# Interface edits in an antibody Fv against a bacterial FeoA family protein

The target was a bacterial protein of the FeoA family, which is associated with ferrous iron uptake. Its site spanned several strands and adjoining loops, where lysines and arginines lay among acidic residues and small hydrophobic patches.

Target sequence: MNVTDLKPNQKAIIKHIGDLGDLSHRLVELGITCGEIIKLVRVAPLGNPLEVKVHDERIVMRKEDAKKIEVEEL

Starting Fv: VH: QVQLVQSGAEVKKPGASVKVSCKGSGYEFERNDIHWVRQAPGQRLEWIGEIFPYDGTPKYNQKFKGRVTLTVDISASTAYMELSSLRSEDTAVYYCARESDEGPIGIWGQGTLVTVSS VL: DVVMTQSPLSLPVTPGEPASISCRSSQSLVNRYGFKYLNWYLQKPGQSPQLLIYGASNRASGVPDRFSGSGSGTDFTLKISRVEAEDVGVYYCMQDLQEPYTFGQGTKVEIK

Backbone model:
């Protein structure tokens, strides 16, 4: 299951982060790694982009990138 | 089905503390944030903070930081809000709430009246 | 903190007539992707608040379609197309863009 499978406000544990290009570097700088809890905050009306929250960081990402973040339900 | 049931009304003197409980049912308690909101008589709603029961991590409105403590007992499916150094201005109805499935805070407890008077 | 300002604060209405409530925020509640962090609540007499509108314009489950929300930036509106007796209570706007989450003063809707 990946981030796009979550419902609004659902939290899950990050299990694997695929190659997200420049976003990968930003996530590492923010200390966002496997084992962290990720929350799906909102989805734009057309299903893209998505807003997620890890700790206190709001991160907007494309649906394509969100699919590369594997998660496990709590 | 999803329900939050709070402890009963309390009357306290200035300088005391109060602890309000909020029992969740009809869902897996540890998986959703519990928010606390208060409403003084005739006043607007005021967000106090939130806690994530899964790991017990709280967040506080800076206004209350130092006087409010949020905790959970997962085995009892219960969240607690403790407010210390009570003042008459703290007289209010205190609500616990959970996020709705649509996103925002949307599932509320019945409220707990806390009256602070000499 | 984001300051939320409602008007009017009191709104006497005749049943069957429309009503309109304004909410203004001290900063934009819309991000660059179009997400709107403005919600509306109704608190009926003696009850807990109930969610009516989320994301500025989406009705919550079970909310009648006579309720509609609109707006962007710092200016938002809740409309009731035909007020019914059961719509009496205090309406609050609320922002959930940034902590602390903040509410408007409330608009008391009552039958005149």
């Amino acid at each position: 299951m990946n981030v796009t499978d979550l419902k609004p406000n659902q939290k899950a544990i990050i299990k694997h982060i695929g190659d997200l290009g420049d976003l990968s570097h930003r996530l590492v700088e923010l200390g966002i790694t496997c084992g962290e809890i990720i929350k799906l905050v909102r989805v734009a009306p057309l299903g893209n982009p998505l807003e997620v929250k890890v700790h206190d960081e709001r991160i907007v990402m494309r649906k394509e990138d969100a699919k590369k973040i594997e998660v496990e339900e709590l | 089905q999803v329900q939050l049931v709070q402890s009963g009304a309390e009357v306290k003197k200035p300088g005391a503390s109060v602890k309000v409980s909020c029992k969740g049912s009809g869902y897996e308690f540890e998986r959703n944030d519990i928010h606390w909101v208060r409403q003084a008589p005739g006043q607007r709603l005021e967000w106090i903070g939130e806690i994530f029961p899964y790991d017990g991590t709280p967040k506080y409105n800076q206004k209350f930081k130092g006087r409010v403590t949020l905790t959970v007992d997962i085995s009892a499916s219960t969240a607690y809000m403790e407010l210390s150094s009570l003042r008459s201005e703290d007289t209010a109805v205190y609500y616990c709430a959970r996020e709705s499935d649509e996103g925002p805070i949307g599932i509320w407890g019945q409220g707990t009246l806390v009256t602070v008077s000499s | 903190d984001v300051v939320m300002t409602q008007s009017p604060l009191s709104l006497p209405v005749t049943p069957g007539e429309p009503a309109s409530i304004s909410c203004r925020s001290s900063q934009s509640l819309v991000n660059r992707y179009g997400f709107k962090y403005l919600n509306w609540y109704l608190q009926k007499p003696g009850q807990s608040p109930q969610l009516l509108i989320y994301g500025a314009s989406n009705r919550a489950s079970g909310v009648p379609d006579r309720f509609s929300g609109s707006g962007s930036g710092t200016d938002f509106t809740l409309k009731i197309s035909r007020v019914e007796a059961e719509d009496v209570g205090v309406y609050y706007c609320m922002q959930d863009l940034q902590e602390p989450y903040t509410f408007g003063q409330g608009t008391k809707v009552e039958i005149k």

All structures and binding outcomes here were predicted by computation, and none came from an assay. Binder residues carry the prefix H: (heavy chain) or L: (light chain), and target residues have none. Numbering is sequential along each chain. Each mutant was made from, and compared with, the best design so far, called the baseline.

## H:Tyr54→Asn / H:Asp101→Pro / L:Tyr37→Asp / L:Glu99→Met

H:Tyr54 lay against Ile37 and Leu74, and H:Asp101 grazed Pro8. L:Tyr37 rested on Arg42 and hydrogen-bonded to Glu51, while L:Glu99 paired with Lys53. Replacing all four gave a predicted loss. The mutant could not be placed reliably on the target. Lost aromatic packing or charge pairing may have contributed, but no edit was isolated.

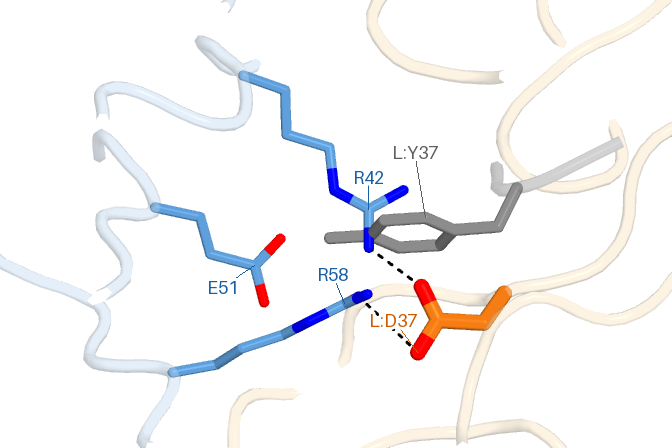
L:Tyr37→Asp is shown near Arg42, Glu51 and Arg58, with the old side chain gray, the new one orange and target residues blue. Each close-up shows one of several predicted models, with close polar atoms joined by dashes; the text goes by what most predictions agree on, which may be fewer bonds.

## L:Tyr33→Arg

L:Tyr33 covered Pro49 and Val60. The arginine mutant was inferior by the score, and its binding geometry was uncertain. A flexible, charged side chain probably suited this nonpolar patch less well than the ring.

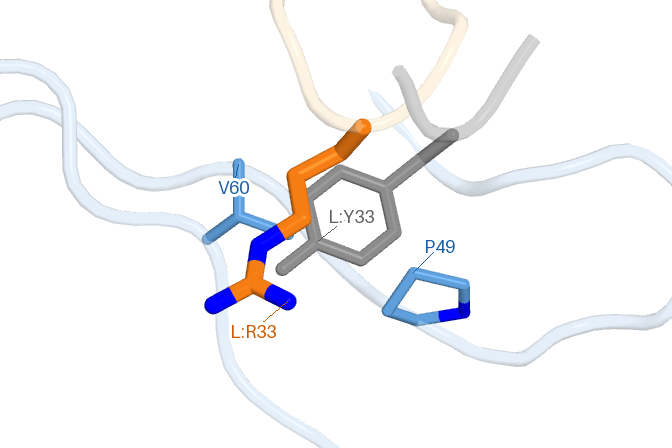
L:Tyr33→Arg is shown with Pro49 and Val60.

## H:Lys59→Arg

H:Lys59 formed a salt bridge with Asp56, close to the positive Lys53. Arginine left predicted binding essentially unchanged and was not kept. A backbone hydrogen bond appeared between L:Lys36 and Arg42, but the edited position retained both the attraction and the repulsion, consistent with its conserved charge.

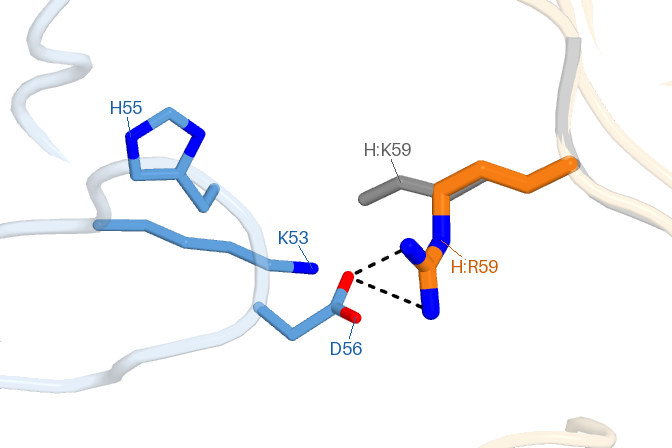
H:Lys59→Arg is shown with Lys53, His55 and Asp56.

## H:Arg31→Met / H:Asp101→Leu / L:Tyr37→Lys / L:Leu97→Tyr

H:Arg31 paired with Glu73 and held Leu74 through packing and a hydrogen bond, while H:Asp101 skimmed Pro8. L:Tyr37 contacted Arg42 and Glu51, and the L:Leu97 backbone bonded to Arg58. The predicted loss was large. No dependable complex emerged, although removing the Glu73 pairing and placing lysine beside Arg42 were plausible costs.

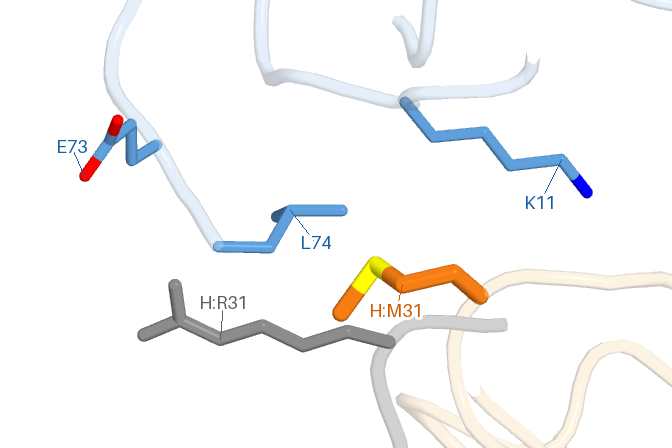
H:Arg31→Met is shown with Lys11, Glu73 and Leu74.

## H:Asp33→Glu / H:Glu99→Thr / H:Pro104→Thr / L:Glu99→Ser

Salt bridges linked H:Asp33 to Lys11 and Lys39, H:Glu99 to Lys39, and L:Glu99 to Lys53. H:Glu99 and, faintly, H:Pro104 touched Asn9. This mutant was far inferior by the score. Its contacts could not be assigned, but removing two acids and lengthening another probably disrupted pairing with the target's lysines.

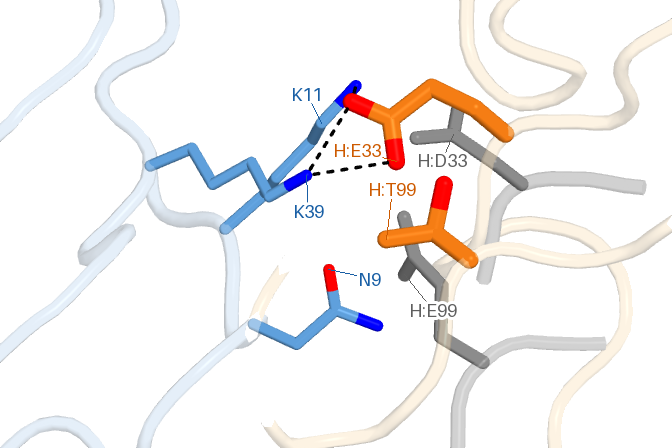
H:Asp33→Glu / H:Glu99→Thr are shown with Asn9, Lys11 and Lys39.

## H:Gly103→Val

The H:Gly103 backbone hydrogen-bonded to Asn9. Valine was about level by the score, so the baseline stood. That bond and the packing of H:Glu99 against Asn9 disappeared, perhaps offset by new contacts of L:Phe35 with Glu51 and L:Lys36 with Arg42.

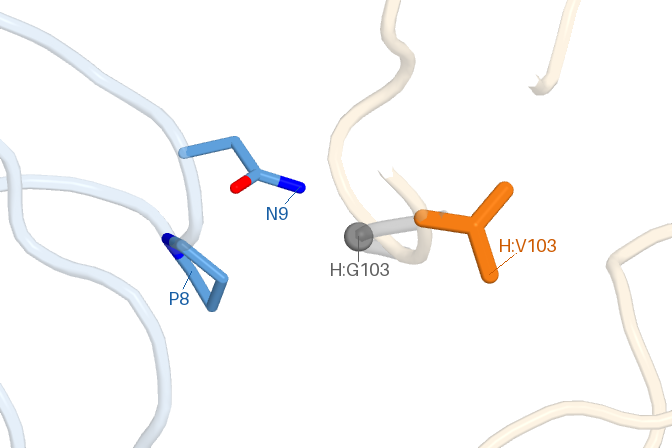
H:Gly103→Val is shown with Pro8 and Asn9.

## L:Phe35→Tyr

L:Phe35 sat against Arg42, Val43 and Ala44. Adding a hydroxyl produced a large predicted loss and left the binding mode unresolved. The ring may have occupied a space too tight for an extra polar group.

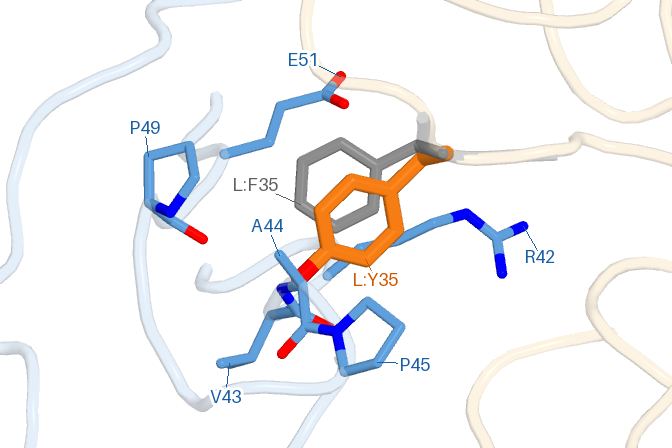
L:Phe35→Tyr is overlaid on the baseline pose, among Arg42, Val43, Ala44, Pro45, Pro49 and Glu51.

## H:Glu99→Asp

H:Glu99, in the third heavy-chain binding loop, touched Asn9 and paired with Lys39. Shortening it brought a large predicted gain, and this mutant became the baseline. Aspartate kept both contacts. Elsewhere, H:Asp101 paired with Lys7, L:Phe35 reached Glu51, and the L:Lys36 backbone bonded to Arg42. The shorter acid may have let the loop settle more favorably, since those light-chain contacts had appeared before without a gain.

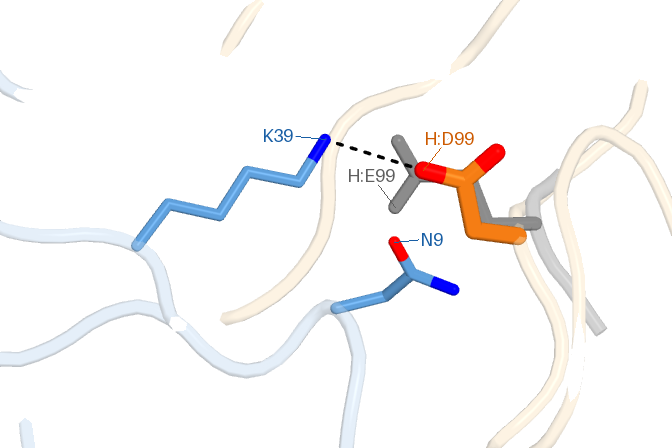
H:Glu99→Asp is shown with Asn9 and Lys39.

## H:Glu30→Thr / H:Arg31→Ser / H:Gly56→Glu / H:Gly103→Ala

H:Glu30 brushed Leu74, which H:Arg31 held by packing and a hydrogen bond. H:Gly56 had no lasting contact, and H:Gly103 bonded to Asn9. The combination was inferior by the score. H:Thr30, H:Glu56 and H:Ala103 behaved like their predecessors, but H:Ser31 only grazed Lys11, and the H:Asp101 bridge to Lys7 was lost. Releasing Leu74 was a likely contributor.

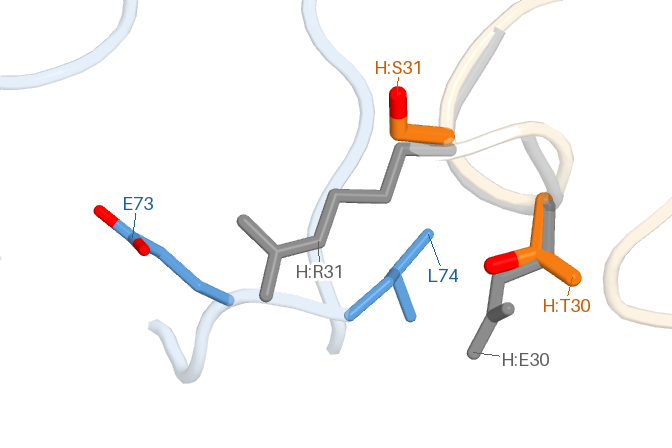
H:Glu30→Thr / H:Arg31→Ser are shown with Glu73 and Leu74.

## H:Phe52→Leu / H:Gly103→Leu / L:Tyr33→Trp / L:Tyr101→Asp

H:Phe52 spanned Lys11, Ile37 and Leu74, and H:Gly103 bonded to Asn9. L:Tyr33 rested on Val60, and L:Tyr101 lightly touched Lys53. A large predicted loss followed. H:Leu103 kept the backbone bond and L:Trp33 covered Pro49 and Val60, but H:Leu52 missed Leu74 and L:Asp101 had no stable partner. The bridges from H:Asp33 to Lys39 and H:Asp101 to Lys7 broke, and L:Phe35 left Pro49, suggesting a broad disturbance attributable to no single edit.

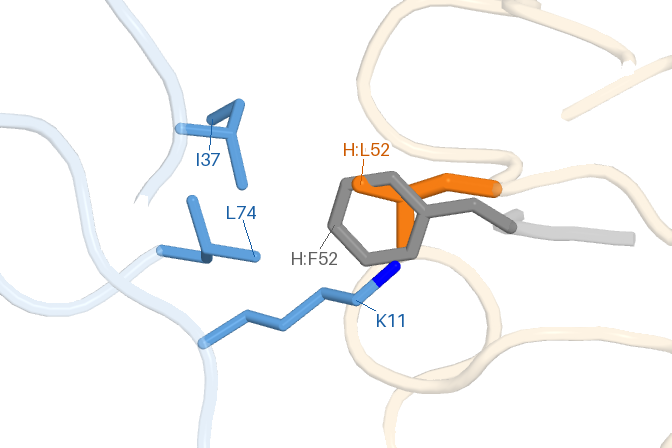
H:Phe52→Leu is shown with Lys11, Ile37 and Leu74.

## H:Glu102→Tyr

H:Glu102 made only glancing contact with Pro8 and Asn9. Tyrosine proved far inferior by the score. It still grazed Pro8, and the contacts did not explain the result.

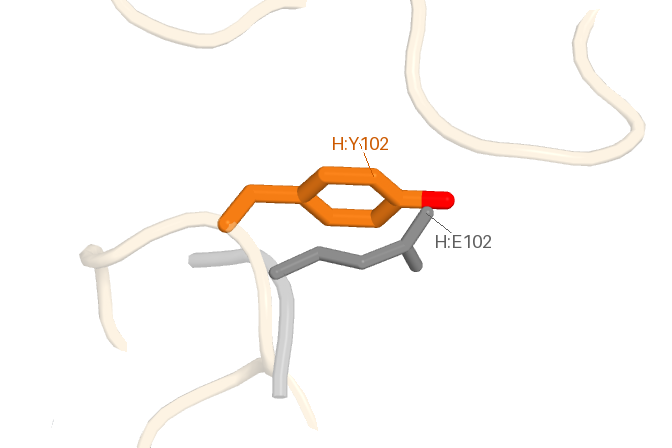
H:Glu102→Tyr is shown with no target residue near enough to draw.

## H:Glu30→Thr

H:Glu30, in marginal contact with Leu74, was now edited alone. The result was a predicted gain, and the edit was carried forward. Threonine remained marginal, but H:Arg31 gained packing against Glu73 and a backbone bond with Lys11. H:Asn32 bonded to the Asn9 backbone, while H:Gly103 lost its Asn9 bond. The benefit therefore seemed indirect, and the earlier loss involving this edit probably arose from its companions.

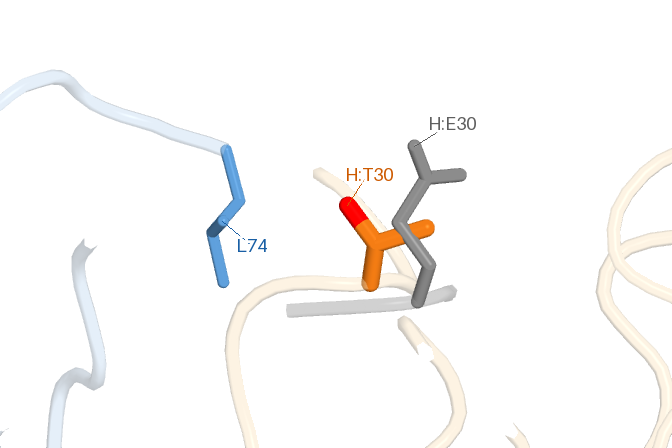
H:Glu30→Thr is shown with Leu74.

## H:Thr30→Trp / L:Arg32→Leu / L:Gly55→Asn / L:Asp96→Glu

H:Thr30 grazed Leu74, L:Arg32 lay near the like-charged Arg26, and L:Gly55 skimmed Arg42. L:Asp96 paired with Arg42 and bonded through its backbone to Arg58. The mutant was superior by the score and became the baseline.

H:Trp30 lay against Leu74 and hydrogen-bonded to its backbone, L:Asn55 bonded to Arg42, and L:Glu96 preserved the aspartate's contacts. L:Leu32 made no persistent contact. The contacts just gained by H:Arg31 and H:Asn32 vanished, and the H:Gly103 bond returned. Added packing, new hydrogen bonds and reduced repulsion may all have helped, but could not be separated.

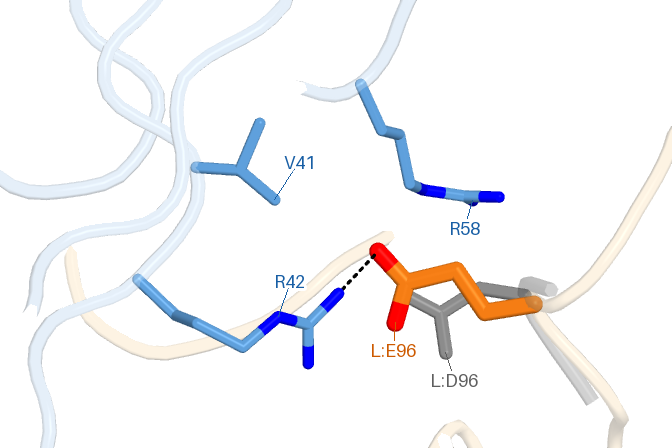
L:Asp96→Glu is shown with Val41, Arg42 and Arg58.

## H:Arg31→Ser / H:Glu102→Gly / H:Gly103→Glu / L:Leu97→Tyr

H:Arg31 engaged Glu73 and Leu74, and H:Glu102 brushed Pro8 and Asn9. The H:Gly103 and L:Leu97 backbones bonded to Asn9 and Arg58, respectively. Together the edits caused a large predicted loss.

L:Tyr97 kept its bond, H:Gly102 gained a backbone bond with Pro8, and H:Asp101 paired with Lys7. However, H:Ser31 only grazed Lys11 and Leu74, H:Ser100 and H:Glu103 lacked the Asn9 bonds, and L:Phe35 left Pro49 and Val60. These losses presumably outweighed the additions.

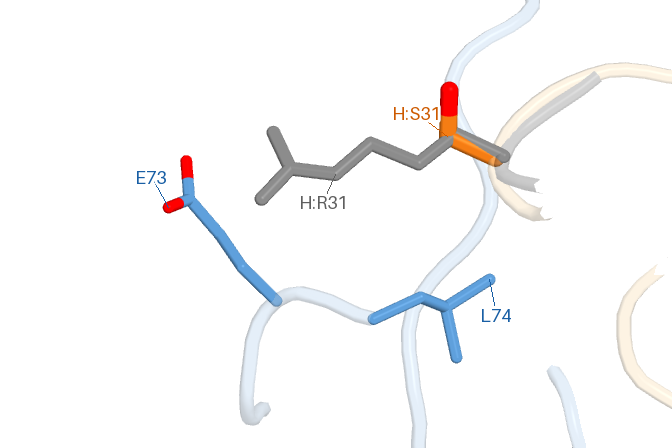
H:Arg31→Ser is shown with Glu73 and Leu74.

## L:Tyr33→Gln

L:Tyr33 rested on Val60. By the score, glutamine was far inferior. It still reached Val60, but nearby L:Phe35 exchanged Pro49 for Val43. As with arginine, a flexible polar side chain seemed a poor substitute for the ring, which may also have helped position L:Phe35.

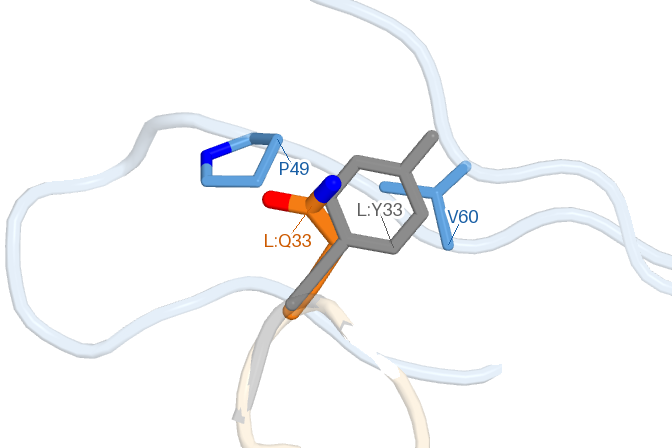
L:Tyr33→Gln is shown with Pro49 and Val60.

## H:Glu30→Trp / H:Glu99→Asp / L:Arg32→Leu / L:Gly55→Asn / L:Asp96→Glu

The best design carried these five edits relative to the start. It showed a large predicted gain over that design, and its interface was modelled with confidence.

Final Fv: VH: QVQLVQSGAEVKKPGASVKVSCKGSGYEFWRNDIHWVRQAPGQRLEWIGEIFPYDGTPKYNQKFKGRVTLTVDISASTAYMELSSLRSEDTAVYYCARDSDEGPIGIWGQGTLVTVSS VL: DVVMTQSPLSLPVTPGEPASISCRSSQSLVNLYGFKYLNWYLQKPGQSPQLLIYNASNRASGVPDRFSGSGSGTDFTLKISRVEAEDVGVYYCMQELQEPYTFGQGTKVEIK

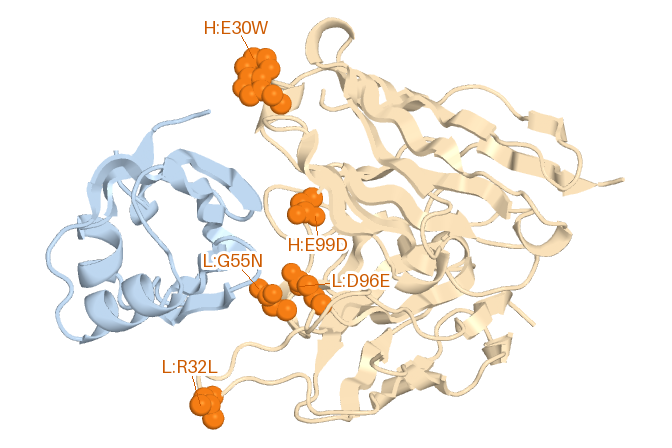
The whole final complex is shown with the target pale blue, the binder pale orange and side chains that differ from the start as orange spheres.

## What the target wants from a binder

The predictions favored acids facing the target's basic residues: H:Asp33 at Lys11 and Lys39, H:Asp99 at Lys39, and L:Glu96 at Arg42. Length mattered, as H:Asp99 was strongly preferred to glutamate. H:Arg31 complemented Glu73, and backbone hydrogen bonds engaged Asn9 and Arg58.

The favored design also placed aromatic rings on the exposed patches. H:Phe52 and H:Tyr54 covered Ile37 and Leu74, L:Tyr33 covered Val60, and L:Phe35 and L:Tyr37 lay along Arg42. H:Trp30, L:Leu32, L:Asn55 and L:Glu96 were supported only as a group.

Single edits argued against a hydroxyl on L:Phe35, flexible polar replacements for L:Tyr33, and tyrosine in place of H:Glu102. Less directly, the predictions for combined edits disfavored replacing H:Arg31, removing interface rings, or stripping the acids that faced the target's lysines.